The target is a DUF4249 family protein from Bacteroidota, or possibly one domain of it.

Target sequence: MKHYLIIFLSCFFISCDPEENDLGPNFIDPNPNDVEIRIKNKTSYLLDSVYINTSGGESLYGNLSLFERSSYSSFRFAYPIFNIKFKVAEKKFSYTPASYDGEEKIANGKYTLEISEIDTSAISFSYFLNED

Starting nanobody (VHH), numbered sequentially along the chain: QVQLVESGGSLVQPGGSLRLSCAASGRTFLLAAMGWFRQAPGKEREFVAAIRVSGGTINYADSAKGRFTLSRDNTKNTVYLQMNSLKPDDTAVYYCAATRRHGPNLRESTFDYWGQGTQVTVSS

Predicted structure:
Amino acid sequence: MKHYLIIFLSCFFISCDPEENDLGPNFIDPNPNDVEIRIKNKTSYLLDSVYINTSGGESLYGNLSLFERSSYSSFRFAYPIFNIKFKVAEKKFSYTPASYDGEEKIANGKYTLEISEIDTSAISFSYFLNED
Amino acid sequence: QVQLVESGGSLVQPGGSLRLSCAASGRTFLLAAMGWFRQAPGKEREFVAAIRVSGGTINYADSAKGRFTLSRDNTKNTVYLQMNSLKPDDTAVYYCAATRRHGPNLRESTFDYWGQGTQVTVSS
């Protein structure tokens, strides 16, 4: 359970207290972390400070060398699109969905997010999410 | 695995209208974009229009602007190409295409899934 997600939930939530991480002896988390995502750098660039936010969680993957594949991170859920950020030689790259309206959550399971086709002049990149 | 099935190709007179449909099936939840290409006899296949799943942005080729309208149904598994004011130069096999790749450019090489094509003929 990610610390920063819980702290800002404060209290359930329109109405409840954030102080405790103690969910009680019979509490069952209704949204377990069942979506696992790893990053594959399919480019010859060093990717710095790689980060994603799936709406179901967020993760820092750190730096990815040329053609490197990260370990998996876990998320409560994800949509087929999500927030992606990284840097190449101090230039910032990002994709931020305008909204999730009409999108459905992807199935639980393991995925590889492949980053490719970086253009440092246009500050653009391509990606796709591959089901493992 | 995504399969694409086009329908709606026909013979029409110049100035007429036609609506093409493309239904996607299979593991469609990871699609990033769907659209249409066309190939006239003796020519290379060319881009017509595409819609991005995220944000619903639609791009048209210059030859289609103002005459063709691309739309997507509420389930986001079917796209339609409404073609108005058809000209003989619009005669071609129209192909539905789809990709899972998100990116700034949607070139023919970006698209991994293709339908079998539907013939549109515009002649008197």

All structures and changes in binding described here come from computation, and none has been measured.

The first trial makes the mutation R100I in CDR3 of the starting nanobody, which serves as the template. Arg100 forms a hydrogen bond with the target's Asn130. Predicted binding is far weaker, and the template stays as it is. The model cannot place the mutant on the target with any confidence. A short, branched hydrocarbon has neither the reach nor the hydrogen-bonding groups of arginine, and this site probably needs one or both.

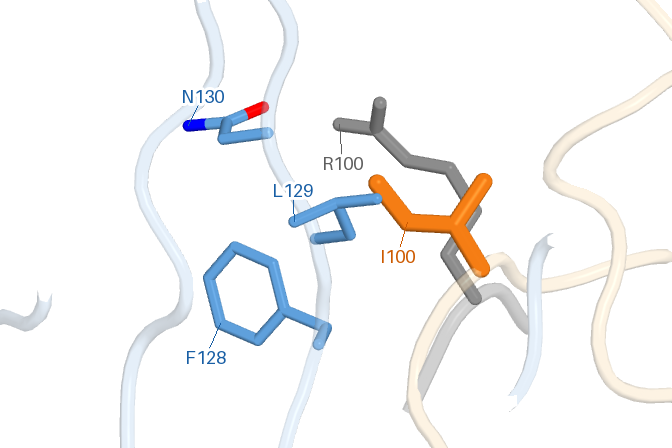
R100I beside the target's Phe128, Leu129 and Asn130, with the old side chain in gray, the new one in orange and target residues in blue. Each close-up shows one of several predicted models, with close polar atoms joined by dashes; the text goes by what most predictions agree on, which may be fewer bonds.

G103P changes a CDR3 glycine that only grazes the target's Phe125 and Ser126. The mutation is expected to hurt and is not kept. Pro103 makes little contact itself, but the nanobody's Arg100 loses its hydrogen bond to Asn130, and Arg101 leaves Glu117 and Ser126 for Phe128. New packing of Phe29 and Leu30 against the target's Glu131 does not compensate. Proline's ring restricts the backbone and may push neighboring residues out of position.

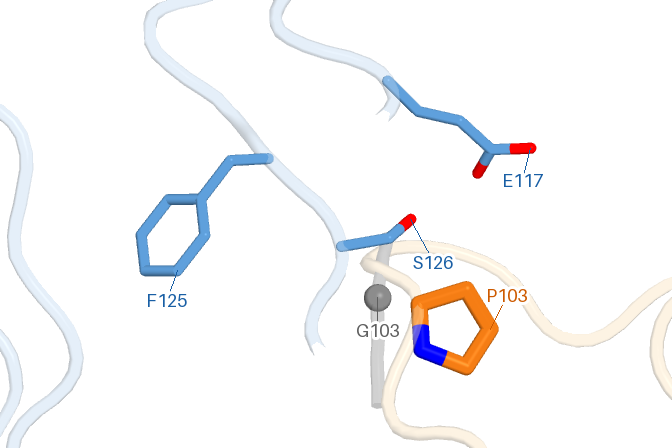
G103P with the target's Glu117, Phe125 and Ser126.

R100Q returns to the arginine that hydrogen-bonds to the target's Asn130. This time predicted binding is essentially unchanged, and the template keeps arginine. Gln100 lies against the target's Phe128 and forms a hydrogen bond with the backbone of Leu129. Taken with the isoleucine result, this suggests that a flexible side chain with a polar tip matters more here than a positive charge.

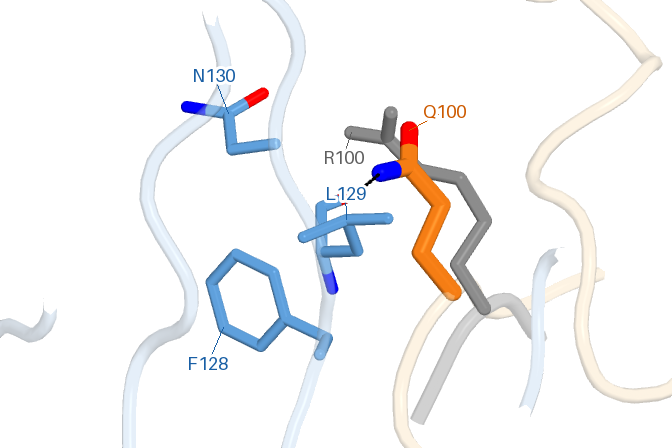
R100Q near the target's Phe128, Leu129 and Asn130.

In CDR1, L30V shortens a leucine that rests against Leu129, on a strand of the target. By the model, the mutant is much less likely to bind, so it is set aside. Val30 has no lasting contact with the target. Valine is also hydrophobic, so the likely problem is that it cannot reach the surface that leucine covers.

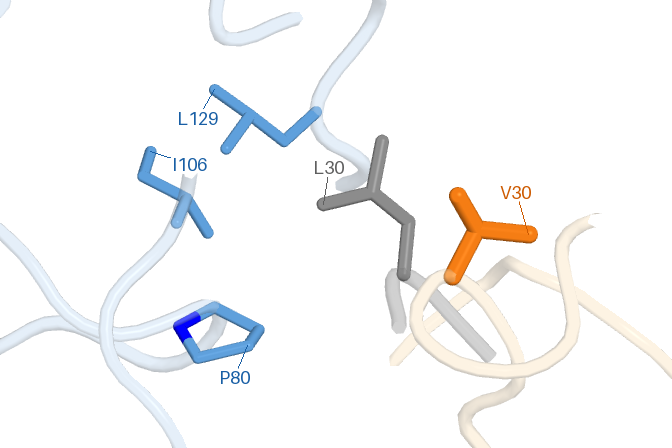
L30V with the target's Pro80, Ile106 and Leu129.

The next trial, R101H, replaces a CDR3 arginine that forms a salt bridge with the target's Glu117 and lies against Ser126. Predicted binding weakens, and Arg101 is retained. His101 packs against the target's Phe128 but makes neither of the original contacts. Histidine is shorter than arginine and mostly uncharged at neutral pH, which probably makes it a poor partner for the glutamate.

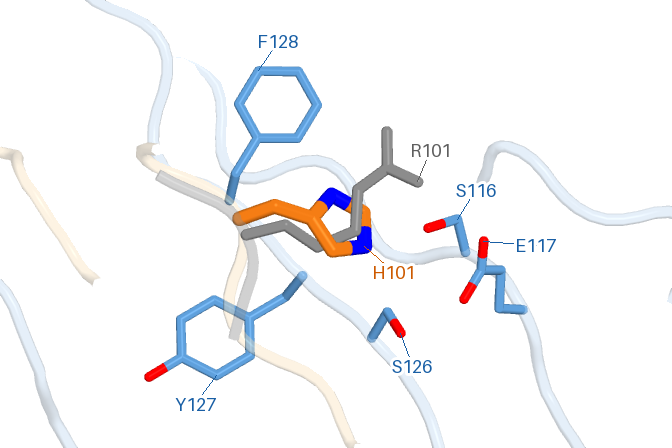
R101H among the target's Ser116, Glu117, Ser126, Tyr127 and Phe128.

S54H moves to CDR2, where Ser54 sits against Ile81 in a target loop. The model makes this variant more likely to bind, and it becomes the template. His54 keeps the Ile81 contact, extends to the target's Pro80 and Glu103, and hydrogen-bonds to that glutamate. A ring with polar nitrogens suits such a mixed hydrophobic and acidic surface. These contacts may contribute to the gain, although the loss of serine could matter too.

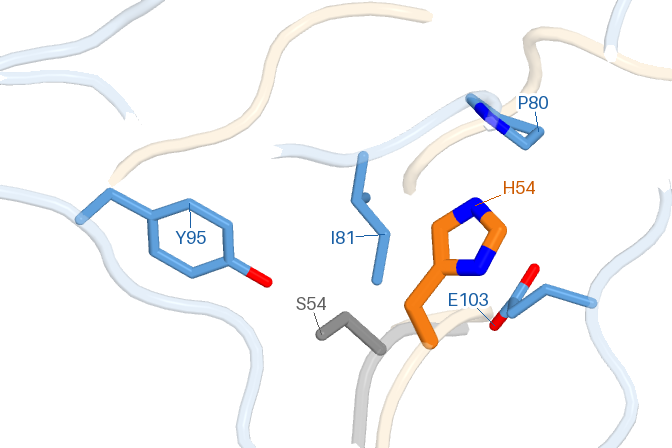
S54H with the target's Pro80, Ile81, Tyr95 and Glu103.

H102L alters a CDR3 histidine that packs against Tyr127, on a target strand, while the backbones of the two residues share a hydrogen bond. The mutation is expected to hurt badly and is dropped. No reliable bound arrangement emerges. Leucine could in principle make the same backbone bond, so the loss probably comes from the side chain, with histidine's compact, flat ring fitting beside the tyrosine in a way that leucine cannot.

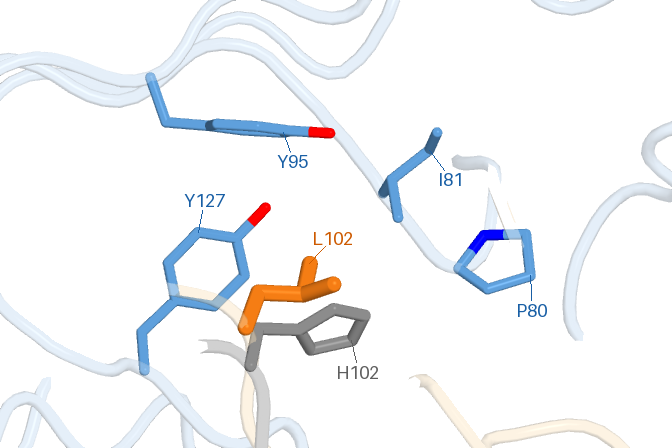
H102L near the target's Pro80, Ile81, Tyr95 and Tyr127.

Back in CDR1, F29L replaces a phenylalanine that leans on the target's Ile106. Predicted binding is stronger, and the mutation joins S54H in the template. Leu29 still touches Ile106 and also meets Pro80 and Glu104, while the nanobody's Leu30 gains contact with Pro80. With these particular neighbors, the smaller hydrophobic side chain may let CDR1 settle more closely against the target's loops.

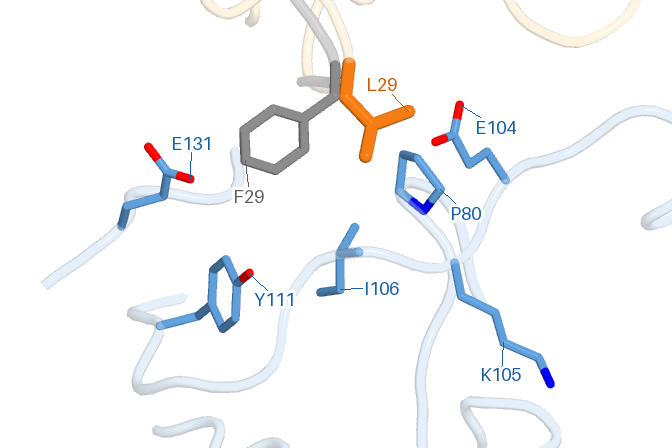
F29L surrounded by the target's Pro80, Glu104, Lys105, Ile106, Tyr111 and Glu131.

R27H tests another CDR1 residue, an arginine that forms a salt bridge with the target's Glu131. The design is about as likely to bind as before, by the model, and the template is unchanged. His27 makes no persistent contact with the target, so the salt bridge appears dispensable. It may be exposed to water, which competes for both charges and leaves little net benefit.

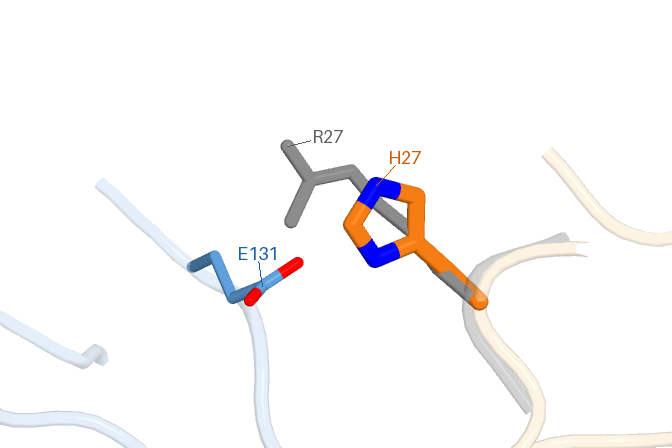
R27H and the target's Glu131.

H54G removes the CDR2 side chain that packs against the target's Pro80, Ile81 and Glu103 and hydrogen-bonds to the last of these. Predicted binding holds about level, and His54 stays in the template. Gly54 forms a backbone-to-backbone hydrogen bond with the target's Ala98. The nanobody's framework residue Lys76 gains a salt bridge to Glu103, packing against Gly102 and a hydrogen bond to the backbone of Asp101, while Leu29 and Leu30 lose contact with Pro80. The nanobody seems to find a different, comparable fit, so the histidine's contacts are not essential.

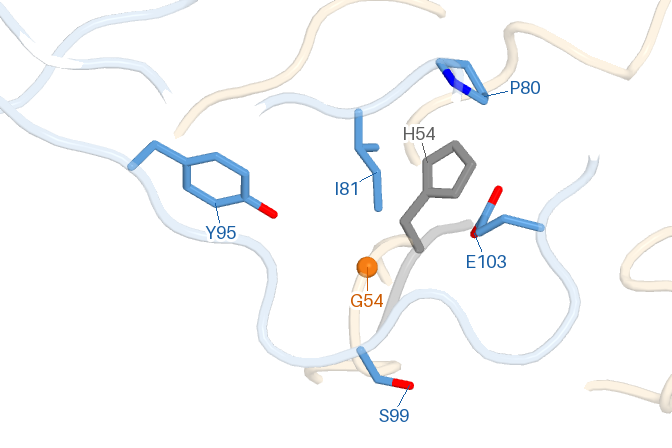
H54G with the target's Pro80, Ile81, Tyr95, Ser99 and Glu103.

G103A adds a methyl group to the CDR3 glycine that brushes the target's Phe125 and Ser126. It is expected neither to help nor to hurt, and is not carried forward. Ala103 makes only glancing contact with the target's Glu117 and Ser126. Since a small side chain is tolerated, the earlier cost of proline probably arises from its ring rather than from a strict need for glycine.

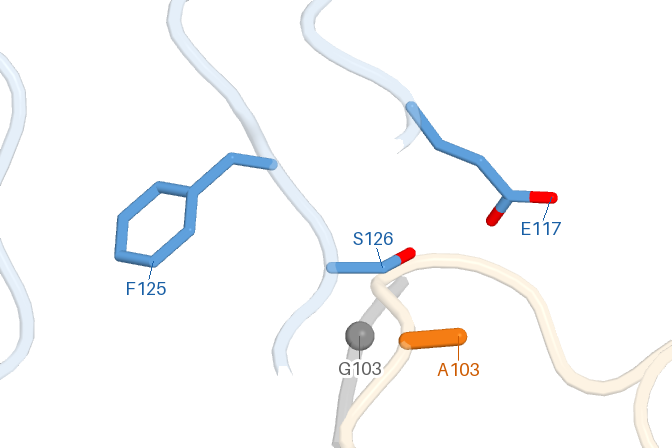
G103A beside the target's Glu117, Phe125 and Ser126.

L29D puts a negative charge in place of the CDR1 leucine that contacts the target's Pro80, Glu104 and Ile106. Predicted binding becomes much weaker, and the template keeps leucine. Asp29 scarcely reaches Pro80, and the neighboring Leu30 loses its own contact with that proline. Aspartate offers little nonpolar surface to cover Ile106, and its charge may also be repelled by the target's Glu104.

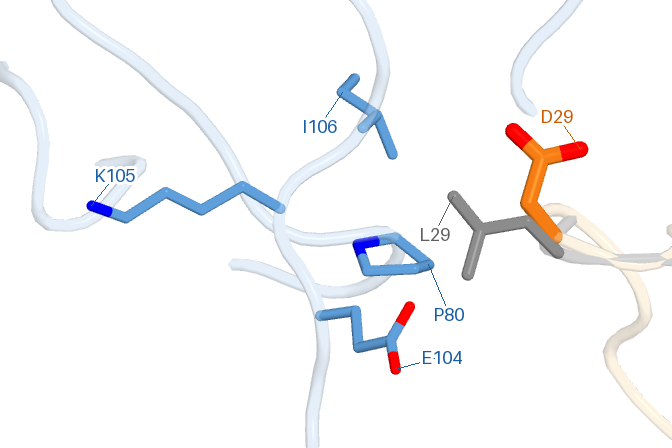
L29D near the target's Pro80, Glu104, Lys105 and Ile106.

L30F enlarges the adjacent CDR1 leucine, which in the current template lies against the target's Pro80 and Glu131. The mutation is expected to help and is taken into the template. Phe30 packs against Ile106, Tyr111, Leu129 and Glu131, spanning a loop and strands of the target. Elsewhere, the nanobody's Arg100 gains a salt bridge to Glu131, and His54 loses contact with Pro80. The order of valine, leucine and phenylalanine suggests that a larger hydrophobic side chain fills this mostly nonpolar patch more completely.

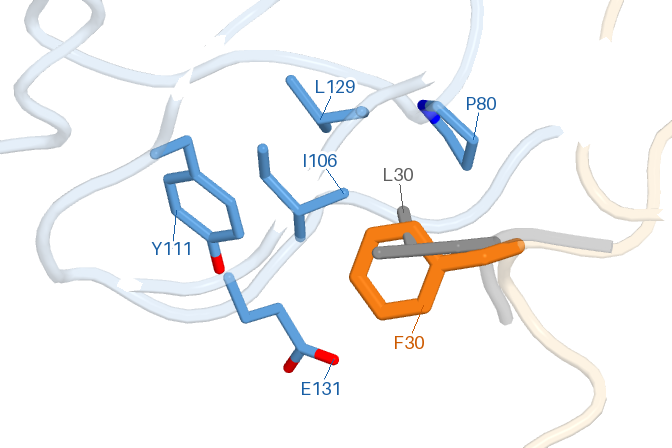
L30F with the target's Pro80, Ile106, Tyr111, Leu129 and Glu131.

With Phe30 in place, L29M exchanges the leucine touching the target's Pro80, Glu104 and Ile106 for an unbranched methionine. There is no clear change in predicted binding, so Leu29 remains. Met29 keeps the contacts with Glu104 and Ile106 but not with Pro80. Nonpolar cover for Ile106 seems to count for more than the exact shape of the side chain.

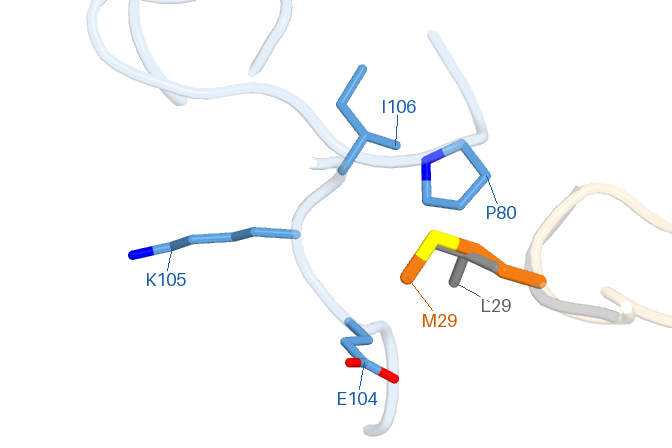
L29M alongside the target's Pro80, Glu104, Lys105 and Ile106.

R100F introduces an aromatic ring in CDR3. In the template, Arg100 now lies against the target's Phe128, hydrogen-bonds to the backbone of Leu129 and forms a salt bridge with Glu131. The model finds the mutant far less likely to bind, and it is discarded. Phe100 only skims Tyr127 and Phe128. Further along CDR3, Asn105 loses a hydrogen bond to the target's Glu117, while Pro104 gains contact with Ser124. Like isoleucine, phenylalanine has no polar tip, which supports the inference that this position needs to donate a hydrogen bond.

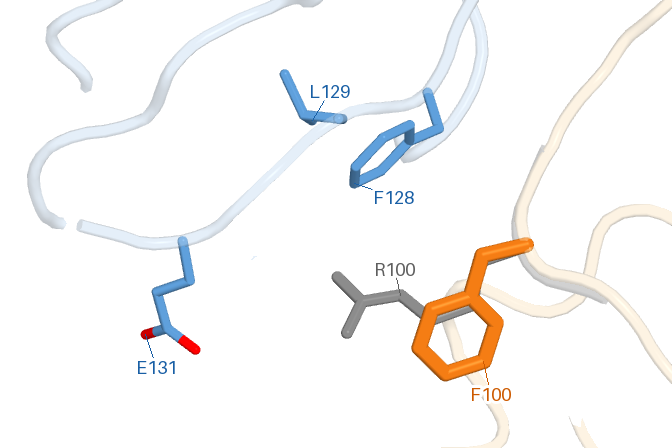
R100F with the target's Phe128, Leu129 and Glu131.

L29F restores the starting residue in place of the leucine that packs against the target's Pro80, Glu104 and Ile106. Predicted binding is much the same, and the template is left alone. Phe29 now touches the same target residues as leucine, and the nanobody's His54 regains contact with Pro80. Leucine's earlier advantage is thus no longer evident once position 30 is phenylalanine, suggesting that the fit of each residue depends on its neighbor.

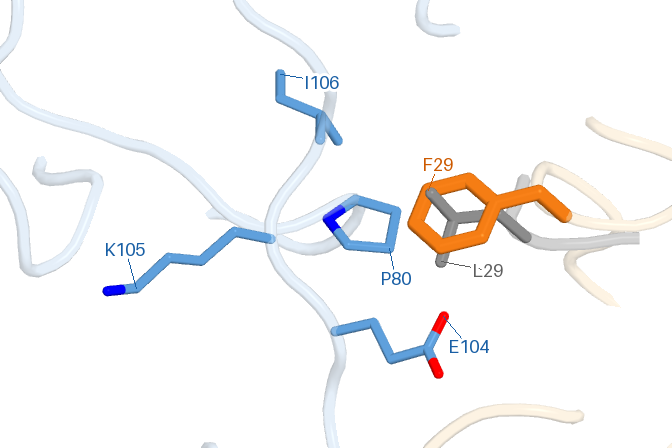
L29F among the target's Pro80, Glu104, Lys105 and Ile106.

H102R places a long, charged side chain at the CDR3 position where histidine meets the target's Tyr127 through packing and a backbone hydrogen bond. The mutation is expected to hurt greatly, and His102 is kept. Arg102 preserves both interactions and adds packing against the target's Ile81. The nanobody's Pro104 gains contact with Ser124, and Asn105 loses its hydrogen bond to Glu117. These changes do not readily explain so large a loss, though it may be costly to hold a charge beside the hydrophobic Ile81.

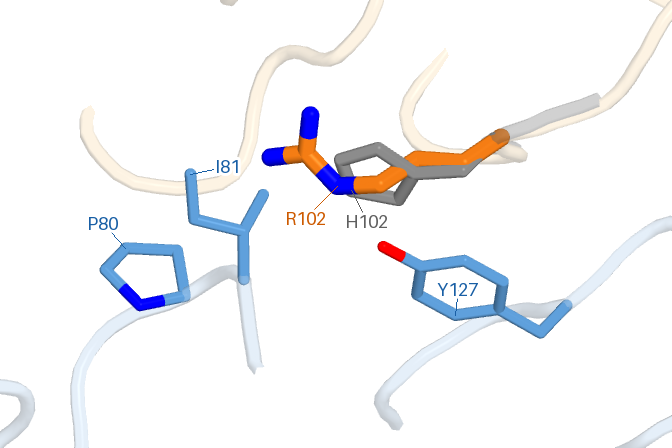
H102R near the target's Pro80, Ile81 and Tyr127.

The best design overall carries S54H, F29L and L30F. Its predicted binding is far stronger than that of the starting nanobody, and its interface is modelled with confidence.

Final sequence: QVQLVESGGSLVQPGGSLRLSCAASGRTLFLAAMGWFRQAPGKEREFVAAIRVHGGTINYADSAKGRFTLSRDNTKNTVYLQMNSLKPDDTAVYYCAATRRHGPNLRESTFDYWGQGTQVTVSS

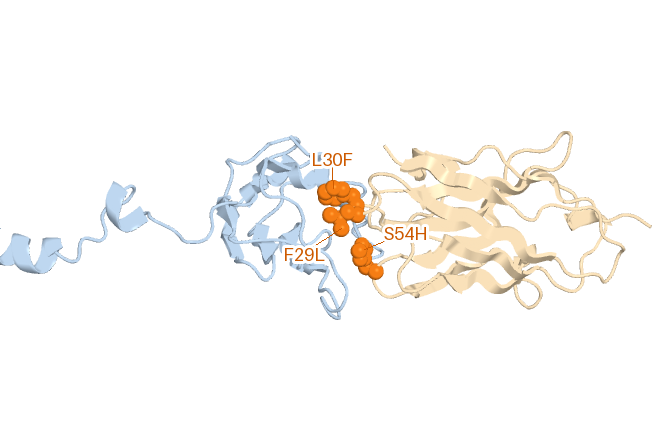
The whole final complex, with the target in pale blue, the nanobody in pale orange and side chains that differ from the start as orange spheres.

For this target, the predictions favor a hydrophobic CDR1 paired with a polar CDR3. Nanobody position 30 does best with phenylalanine, which covers the target's Ile106, Tyr111 and Leu129. Beside it, position 29 needs a nonpolar side chain against Ile106, with leucine, methionine and phenylalanine all comparable. In CDR2, position 54 favors histidine over serine, though glycine does about as well as histidine through different contacts.

In CDR3, the predictions favor a long hydrogen-bond donor, arginine or glutamine, at position 100 beside the target's Phe128 and Leu129. They favor arginine at 101 for its salt bridge to Glu117, histidine at 102 against Tyr127, and glycine or alanine at 103. The nanobody's Asn105 and Arg107 also engage Glu117 in the final model, but their importance is untested, whereas the salt bridge from Arg27 to Glu131 appears optional. The changes to avoid, by the model, are a negative charge at 29, a side chain as short as valine at 30, hydrophobic residues at 100, histidine at 101, leucine or arginine at 102, and proline at 103.